Engineer: What is the target?

Analyst: An AraC-type arabinose-binding/dimerisation domain-containing protein from the Microgenomates group, possibly just one domain of it. The site spans strands, loops and helices. Every structure and effect here is predicted, with no measured binding behind it.

Engineer: The target sequence is: MNTGNIIEEIKKKYPGKTIILDPEEDPTEIICEIDPTADHAERSIALAVVGKSKSHVHKKSTEVYEAIKGQLIVYTNGKKFMLQEGEKMTIKPGEVHYAEGNEAWFLTYSEPGWRLDDHIVNFKAKP

The starting nanobody is: QVQLVESGGGLVQPGRSLRLSCAASGYTSSIKTRAWYRQAPGKQRELVASITSKDYTTYADSVKGRFTISRDNGKNTVYLQMNSLKPEDTAVYYCNVAMGGYWGQGTQVTVSS

A model of the two together, with the target as the first chain:
Amino acid sequence: MNTGNIIEEIKKKYPGKTIILDPEEDPTEIICEIDPTADHAERSIALAVVGKSKSHVHKKSTEVYEAIKGQLIVYTNGKKFMLQEGEKMTIKPGEVHYAEGNEAWFLTYSEPGWRLDDHIVNFKAKP
Amino acid sequence: QVQLVESGGGLVQPGRSLRLSCAASGYTSSIKTRAWYRQAPGKQRELVASITSKDYTTYADSVKGRFTISRDNGKNTVYLQMNSLKPEDTAVYYCNVAMGGYWGQGTQVTVSS
Repeated sequence: MNTGNIIEEIKKKYPGKTIILDPEEDPTEIICEIDPTADHAERSIALAVVGKSKSHVHKKSTEVYEAIKGQLIVYTNGKKFMLQEGEKMTIKPGEVHYAEGNEAWFLTYSEPGWRLDDHIVNFKAKP
Repeated sequence: QVQLVESGGGLVQPGRSLRLSCAASGYTSSIKTRAWYRQAPGKQRELVASITSKDYTTYADSVKGRFTISRDNGKNTVYLQMNSLKPEDTAVYYCNVAMGGYWGQGTQVTVSS
């Protein structure tokens, strides 16, 4: 992904918000913590820009993805869901998932708020 | 086990400088973004600055041009250089691993005449 240009665009839209690169070298996902769990535990909002996210699962949180720019592809439950701009989908706790796009932008809403100890990536189950 | 230890706080006069440090140990996640937050009495904790391992930075508007976040990856340490301090900067400063449940115990910064 074009990391420098994406970061500049994010800073313009969400000034003063934390930006995370994953991985740090040649990121496949760039995240901006718009309303992080650090501010309150009951919900969080983050922006993500993907080529491809890691396959993961949440133990407790329900997530809603909202496609913002570009086409977002979400893999879960052995199925592929294509989201156009403005479309949403819900990901329940225990559902293994990942997302793909061509620098696709989406919001993720989490209830309870997103937490690292709820985000599980080292497992053998596939979406 | 993850530990974050802040140091460098103190009492200073307006217009002076302080440098905060945060050393991390035991952290193994691939997410390396580090941040400084602050909390004044009776107020919500607020983001001050963040930095990635590739030195992409963000700053709160209230500190831009006065504060500089930096890191030393070899020492697993992040710094906050705070110049031109104002009474409004008085707070407990916490370091954090971004997206994280890991916080230091904080270091007090007091800016007073």

How do they meet?

Analyst: Numbering runs sequentially along each chain, not by an antibody scheme. CDR1 and CDR3 surround target I20, while CDR2 reaches target L21, E24, E25 and the helix bearing I7 and K11. The framework touches target K17, T18 and A38.

Engineer: Is the first step, T57->D in CDR2, likely to reinforce the interaction?

Analyst: Yes, likely by a lot, and it becomes the current lead. Both residues hydrogen-bond to target K11 through their backbone, so contacts don't explain the gain. A negative charge near that lysine may help.

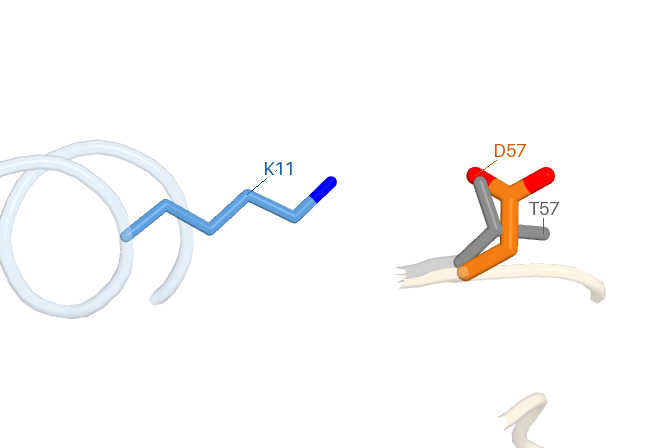
T57->D beside target K11, with the old side chain gray, the new one orange and target residues blue. In every panel, a dashed line is a polar contact in that particular model; some don't hold up in repeat predictions, and the text doesn't count them.

Engineer: Is the K54->V variant, also in CDR2, worse than the current lead?

Analyst: Yes, it is predicted to be far worse, with no reliable pose. The lysine forms a salt bridge with target E25, which valine cannot, and this design may depend on it.

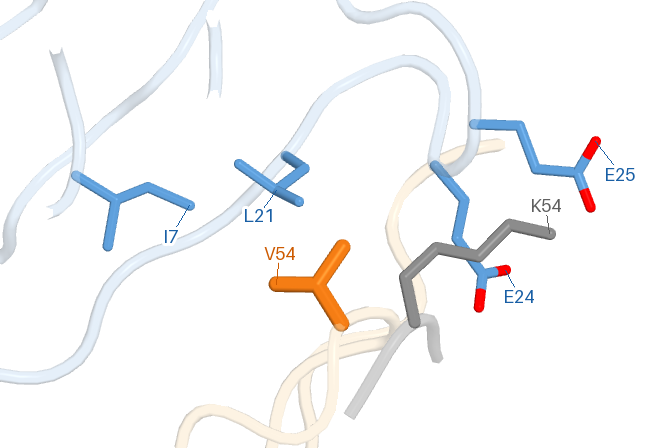
K54->V with target L21, E24 and E25.

Engineer: How would you classify S50->G/Y56->N/G100->A/Y102->N?

Analyst: Detrimental to predicted affinity. The binder shifts, position 50 leaves target T18, and N56 only grazes target I7, where tyrosine covered T3, I7 and L21. New hydrogen bonds from binder Y37 to target T18 don't make up for the losses, and no single edit can be blamed.

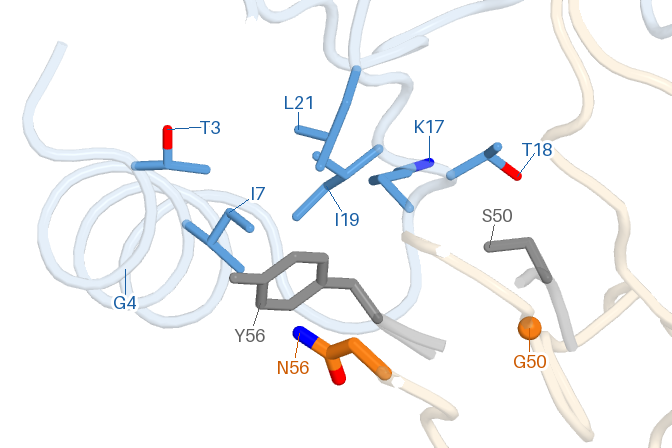
Y56->N and S50->G with target T3, I7, T18 and L21.

Engineer: Does M99->Y in CDR3 reduce the hold on the target?

Analyst: Yes, the modelled hold is greatly reduced. Tyrosine still meets target I20, I31, E33 and W114, but the backbone hydrogen bond to E33 disappears. Flexible methionine probably fits this largely hydrophobic spot without displacing the backbone.

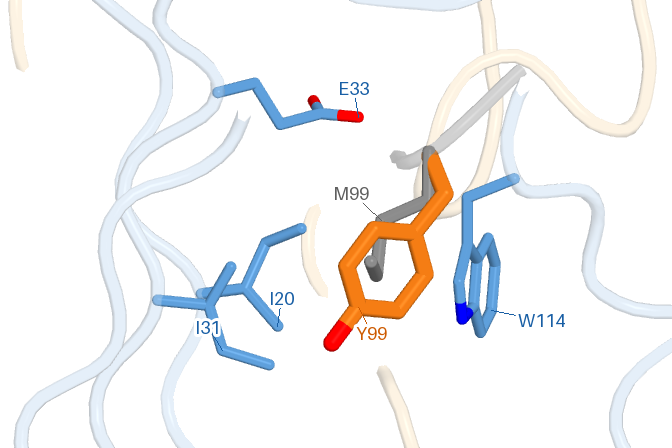
M99->Y among target I20, I31, E33 and W114.

Engineer: Is A98->P, next door, bad news for binding?

Analyst: No, predicted binding rises sharply, making this the current lead. Proline keeps alanine's contact with target I20 and adds T18, while binder M99 gains a backbone-to-backbone hydrogen bond with target L116. The ring may fix CDR3 in a useful shape.

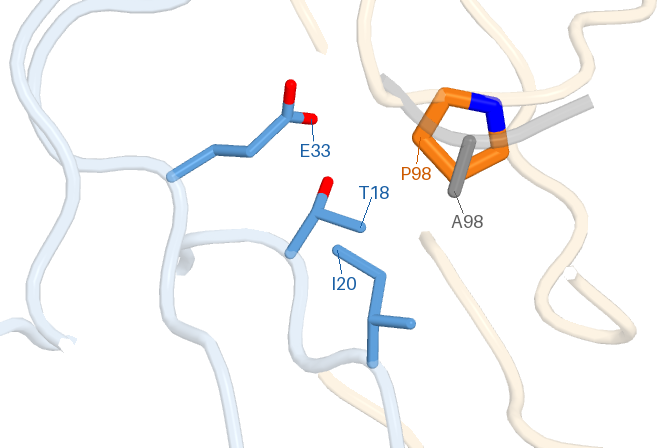
A98->P with target T18, I20 and E33.

Engineer: Can S53->N in CDR2 be regarded as beneficial?

Analyst: No, it is computed to be strongly detrimental. Serine hydrogen-bonds to target E24 through both backbone and side chain, whereas asparagine only brushes E24 and L21. In this version of the loop, the larger residue seems unable to settle.

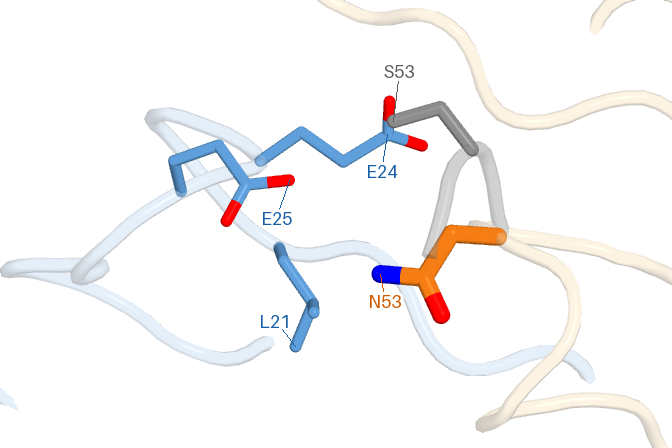
S53->N with target L21, E24 and E25.

Engineer: Is Y27->F/T33->N/Y59->F/G100->K likely to reinforce the interaction?

Analyst: No, it is likely undermined. Binder N33 trades threonine's hydrogen bond to target I19 for bonds to L21 and E24, and binder K32 gains a salt bridge with target E25. But framework contacts with target A38 vanish, as does binder S53's backbone bond to E24. New polar contacts need not mean a better interface.

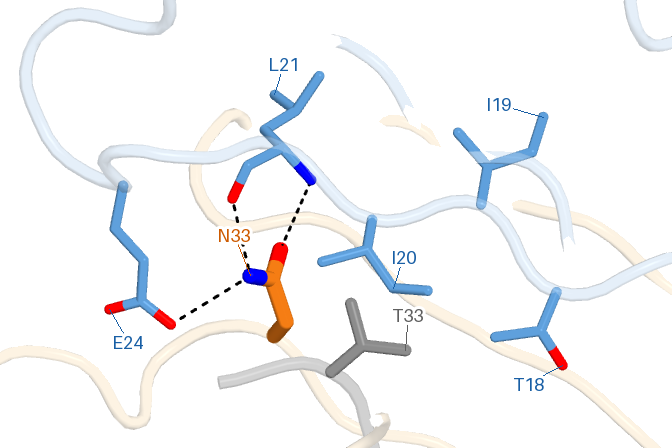
T33->N with target I19, I20, L21 and E24.

Engineer: Is the S53->D variant worse than the current lead?

Analyst: Yes, far worse in the prediction. Serine's hydrogen bonds to target E24 give way to a negative charge beside that glutamate, which probably repels it.

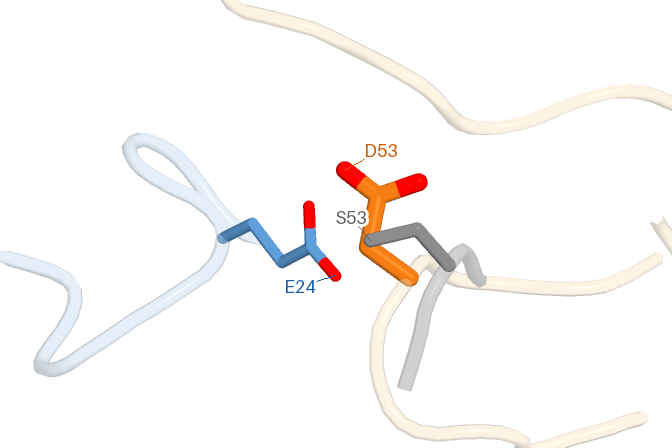
S53->D beside target E24.

Engineer: How would you classify Y27->T/S53->T/Y56->P/G100->A?

Analyst: Strongly detrimental to predicted affinity, with no dependable pose. The edits alter the serine bonded to target E24 and remove the tyrosine covering target T3, I7 and L21, but their effects can't be separated.

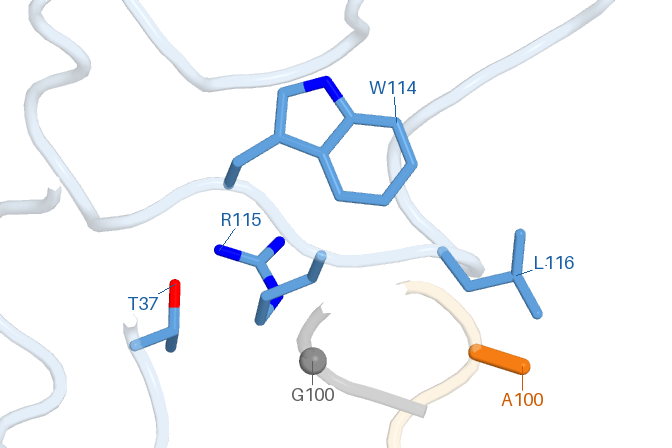
G100->A, overlaid on the earlier design's pose, with target T37, W114, R115 and L116.

Engineer: Does I31->F/S53->N/K54->V/D55->G reduce the hold?

Analyst: No, the modelled hold becomes firmer, and this is now the current lead. In CDR1, F31 keeps target I20 and L116 and adds D22 and H119. Binder N53 and V54 both make backbone hydrogen bonds to target E24, though the E25 salt bridge is gone.

S53->N and K54->V each hurt alone, so context matters. Glycine at 55 makes no steady contact but might let the loop bend differently, although no edit can be credited individually.

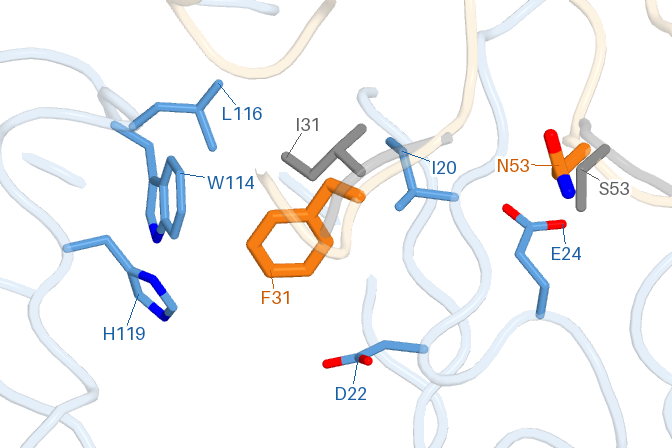
I31->F and S53->N with target I20, D22, E24, L116 and H119.

Engineer: Is F31->I/K32->G/P98->E/G100->D bad news for binding?

Analyst: Yes, predicted binding suffers badly, and no convincing pose emerges. The aromatic ring, the lysine against target E24 and the proline against target T18 all go. Adding two acids near target E33 may also hurt.

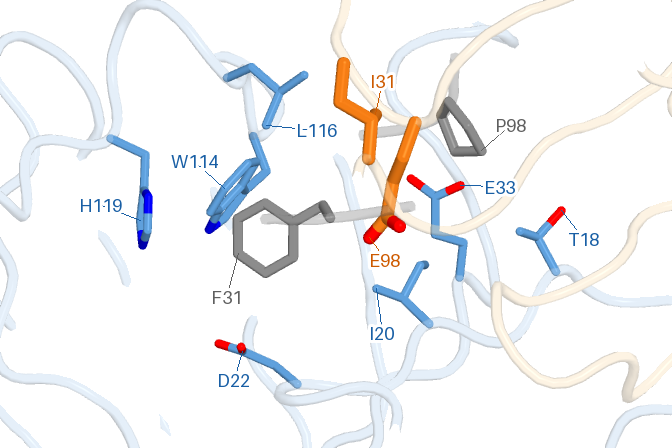
F31->I and P98->E, overlaid on the earlier design's pose, with target T18, I20, E33 and H119.

Engineer: Can Y27->S/S30->T/S50->M/Y59->V be regarded as beneficial?

Analyst: No, it is computed to be very detrimental, leaving the pose uncertain. In the current lead, Y27 rests on target L116, S30 hydrogen-bonds to target K54 and S50 lies against target T18. Methionine may crowd that last spot, but the cause is unresolved.

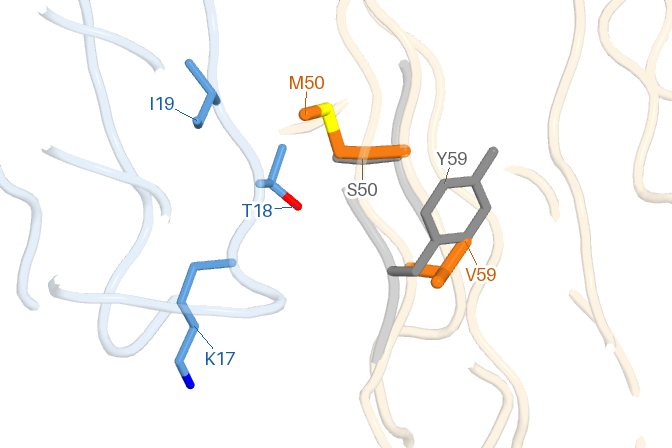
S50->M and Y59->V with target K17, T18 and I19.

Engineer: Is S50->D in CDR2 likely to reinforce the interaction?

Analyst: No, it is likely badly undermined, with no trustworthy pose. Serine sits against target T18, where a larger, charged group may be hard to bury.

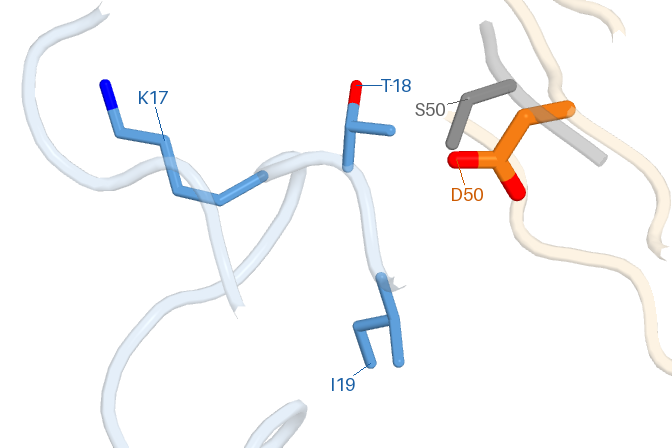
S50->D with target K17, T18 and I19.

Engineer: Is the P98->V variant worse than the current lead?

Analyst: Yes, it is predicted to be worse. Valine keeps target T18 and adds I20, yet CDR1 loses contacts with target K54, H119 and I20. Proline's value may lie in its backbone constraint.

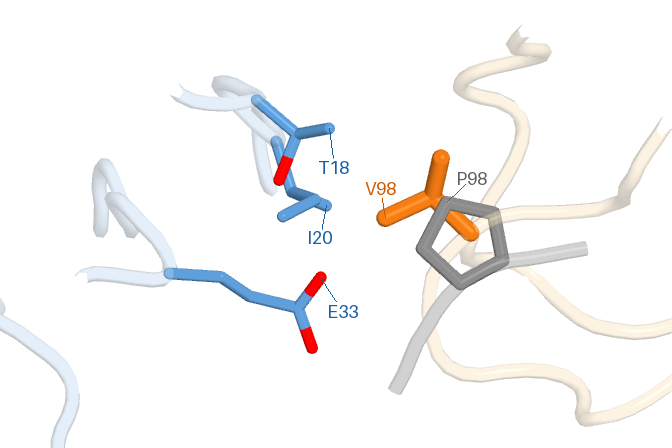
P98->V with target T18, I20 and E33.

Engineer: How would you classify T33->S in CDR1?

Analyst: Detrimental to predicted affinity. The hydrogen bond to target I19's backbone survives, but contact with I20 goes, and the loop also loses target K54 and H119. Threonine's methyl group probably helps seat it.

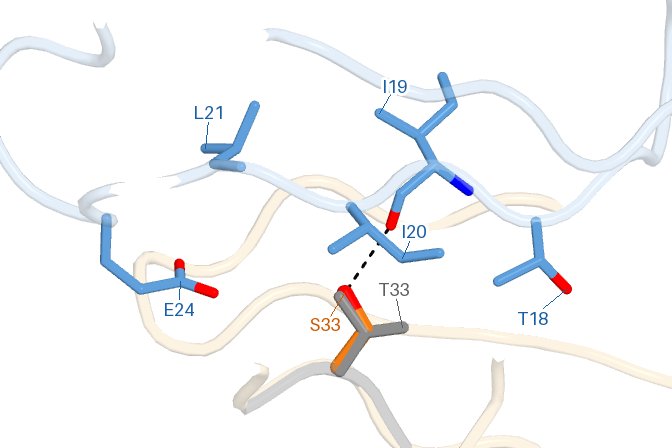
T33->S with target I19, I20 and L21.

Engineer: Does T52->F in CDR2 reduce the hold?

Analyst: Yes, the modelled hold drops steeply, and the binder finds no clear placement. Threonine nestles against target I19 and L21, where a phenyl ring probably lacks room.

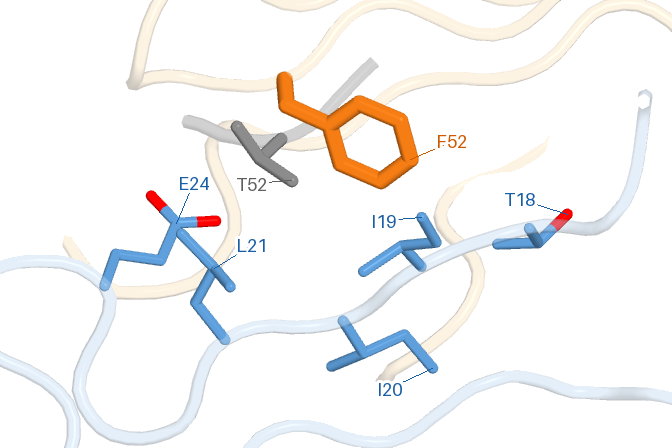
T52->F with target I19, I20 and L21.

Engineer: Is N53->S bad news for binding?

Analyst: No, it is about neutral in the prediction, so the current lead keeps asparagine. Serine restores a side-chain hydrogen bond to target E24, but binder V54 loses its backbone bond there and binder T52 leaves target I19. These changes may cancel.

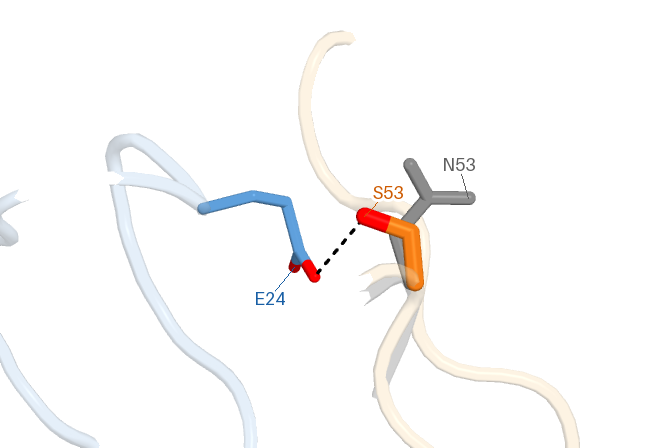
N53->S beside target E24.

Engineer: Can S29->G/T33->Q/P98->A/Y102->S be regarded as beneficial?

Analyst: No, it is computed to be heavily detrimental, without a settled pose. Binder S29 and Y102 only skim target L116, so losing the threonine at target I19 and I20 and the proline at T18 seems the likelier cause.

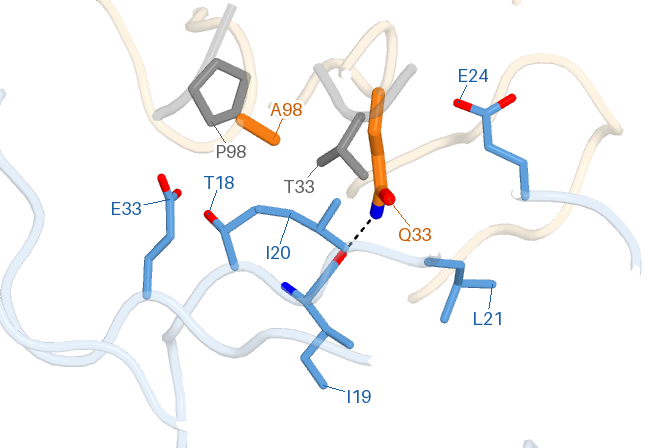
T33->Q and P98->A with target T18, I19 and I20.

Engineer: Is Y56->S in CDR2 likely to reinforce the interaction?

Analyst: No, it is likely much weakened. Serine keeps target I7 and gains a hydrogen bond to K11, but gives up T3 and L21, while CDR1 loses target K54, L116 and H119. One polar bond apparently cannot replace the ring's broad coverage.

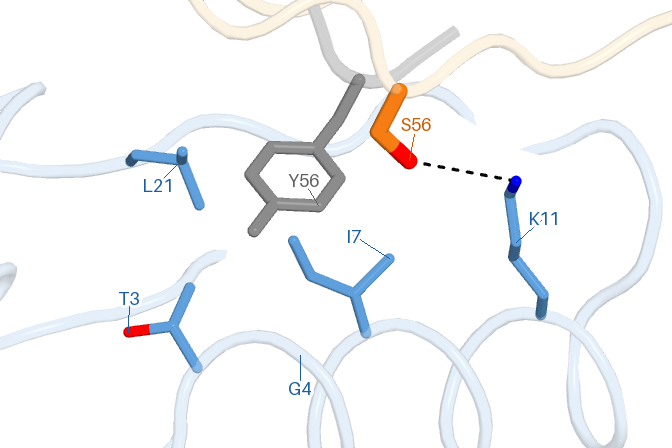
Y56->S with target T3, I7, K11 and L21.

Engineer: Which design is best overall?

Analyst: The one carrying I31->F/S53->N/K54->V/D55->G/T57->D/A98->P. It is predicted to bind far better than the start, with a confidently modelled interface.

Its sequence is: QVQLVESGGGLVQPGRSLRLSCAASGYTSSFKTRAWYRQAPGKQRELVASITNVGYDTYADSVKGRFTISRDNGKNTVYLQMNSLKPEDTAVYYCNVPMGGYWGQGTQVTVSS

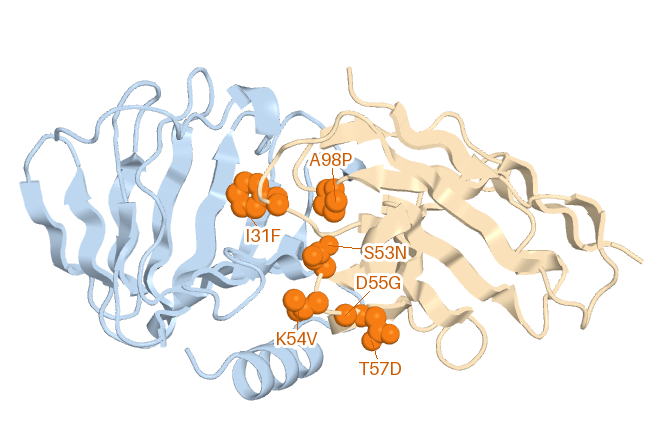
The final complex, with the target pale blue, the binder pale orange and side chains that differ from the start as orange spheres.

Engineer: What does this target want from a binder?

Analyst: The predictions favor hydrophobic cover around target I20, from binder M99 and the methyl of T33, with P98 alongside and F31 as part of a combined change. They favor tyrosine at 56 across target T3, I7 and L21, aspartate at 57 near target K11, and small, uncharged residues at 50 and 52. Target E24 suits backbone hydrogen bonds from CDR2, with serine or asparagine at 53 in the final loop.

They argue against acids at 50 or 53, aromatic rings at 52 or 99, and shrinking 33 or 56. Positions 53 to 55 are best judged together, since edits that hurt alone can be part of a combination predicted to bind better.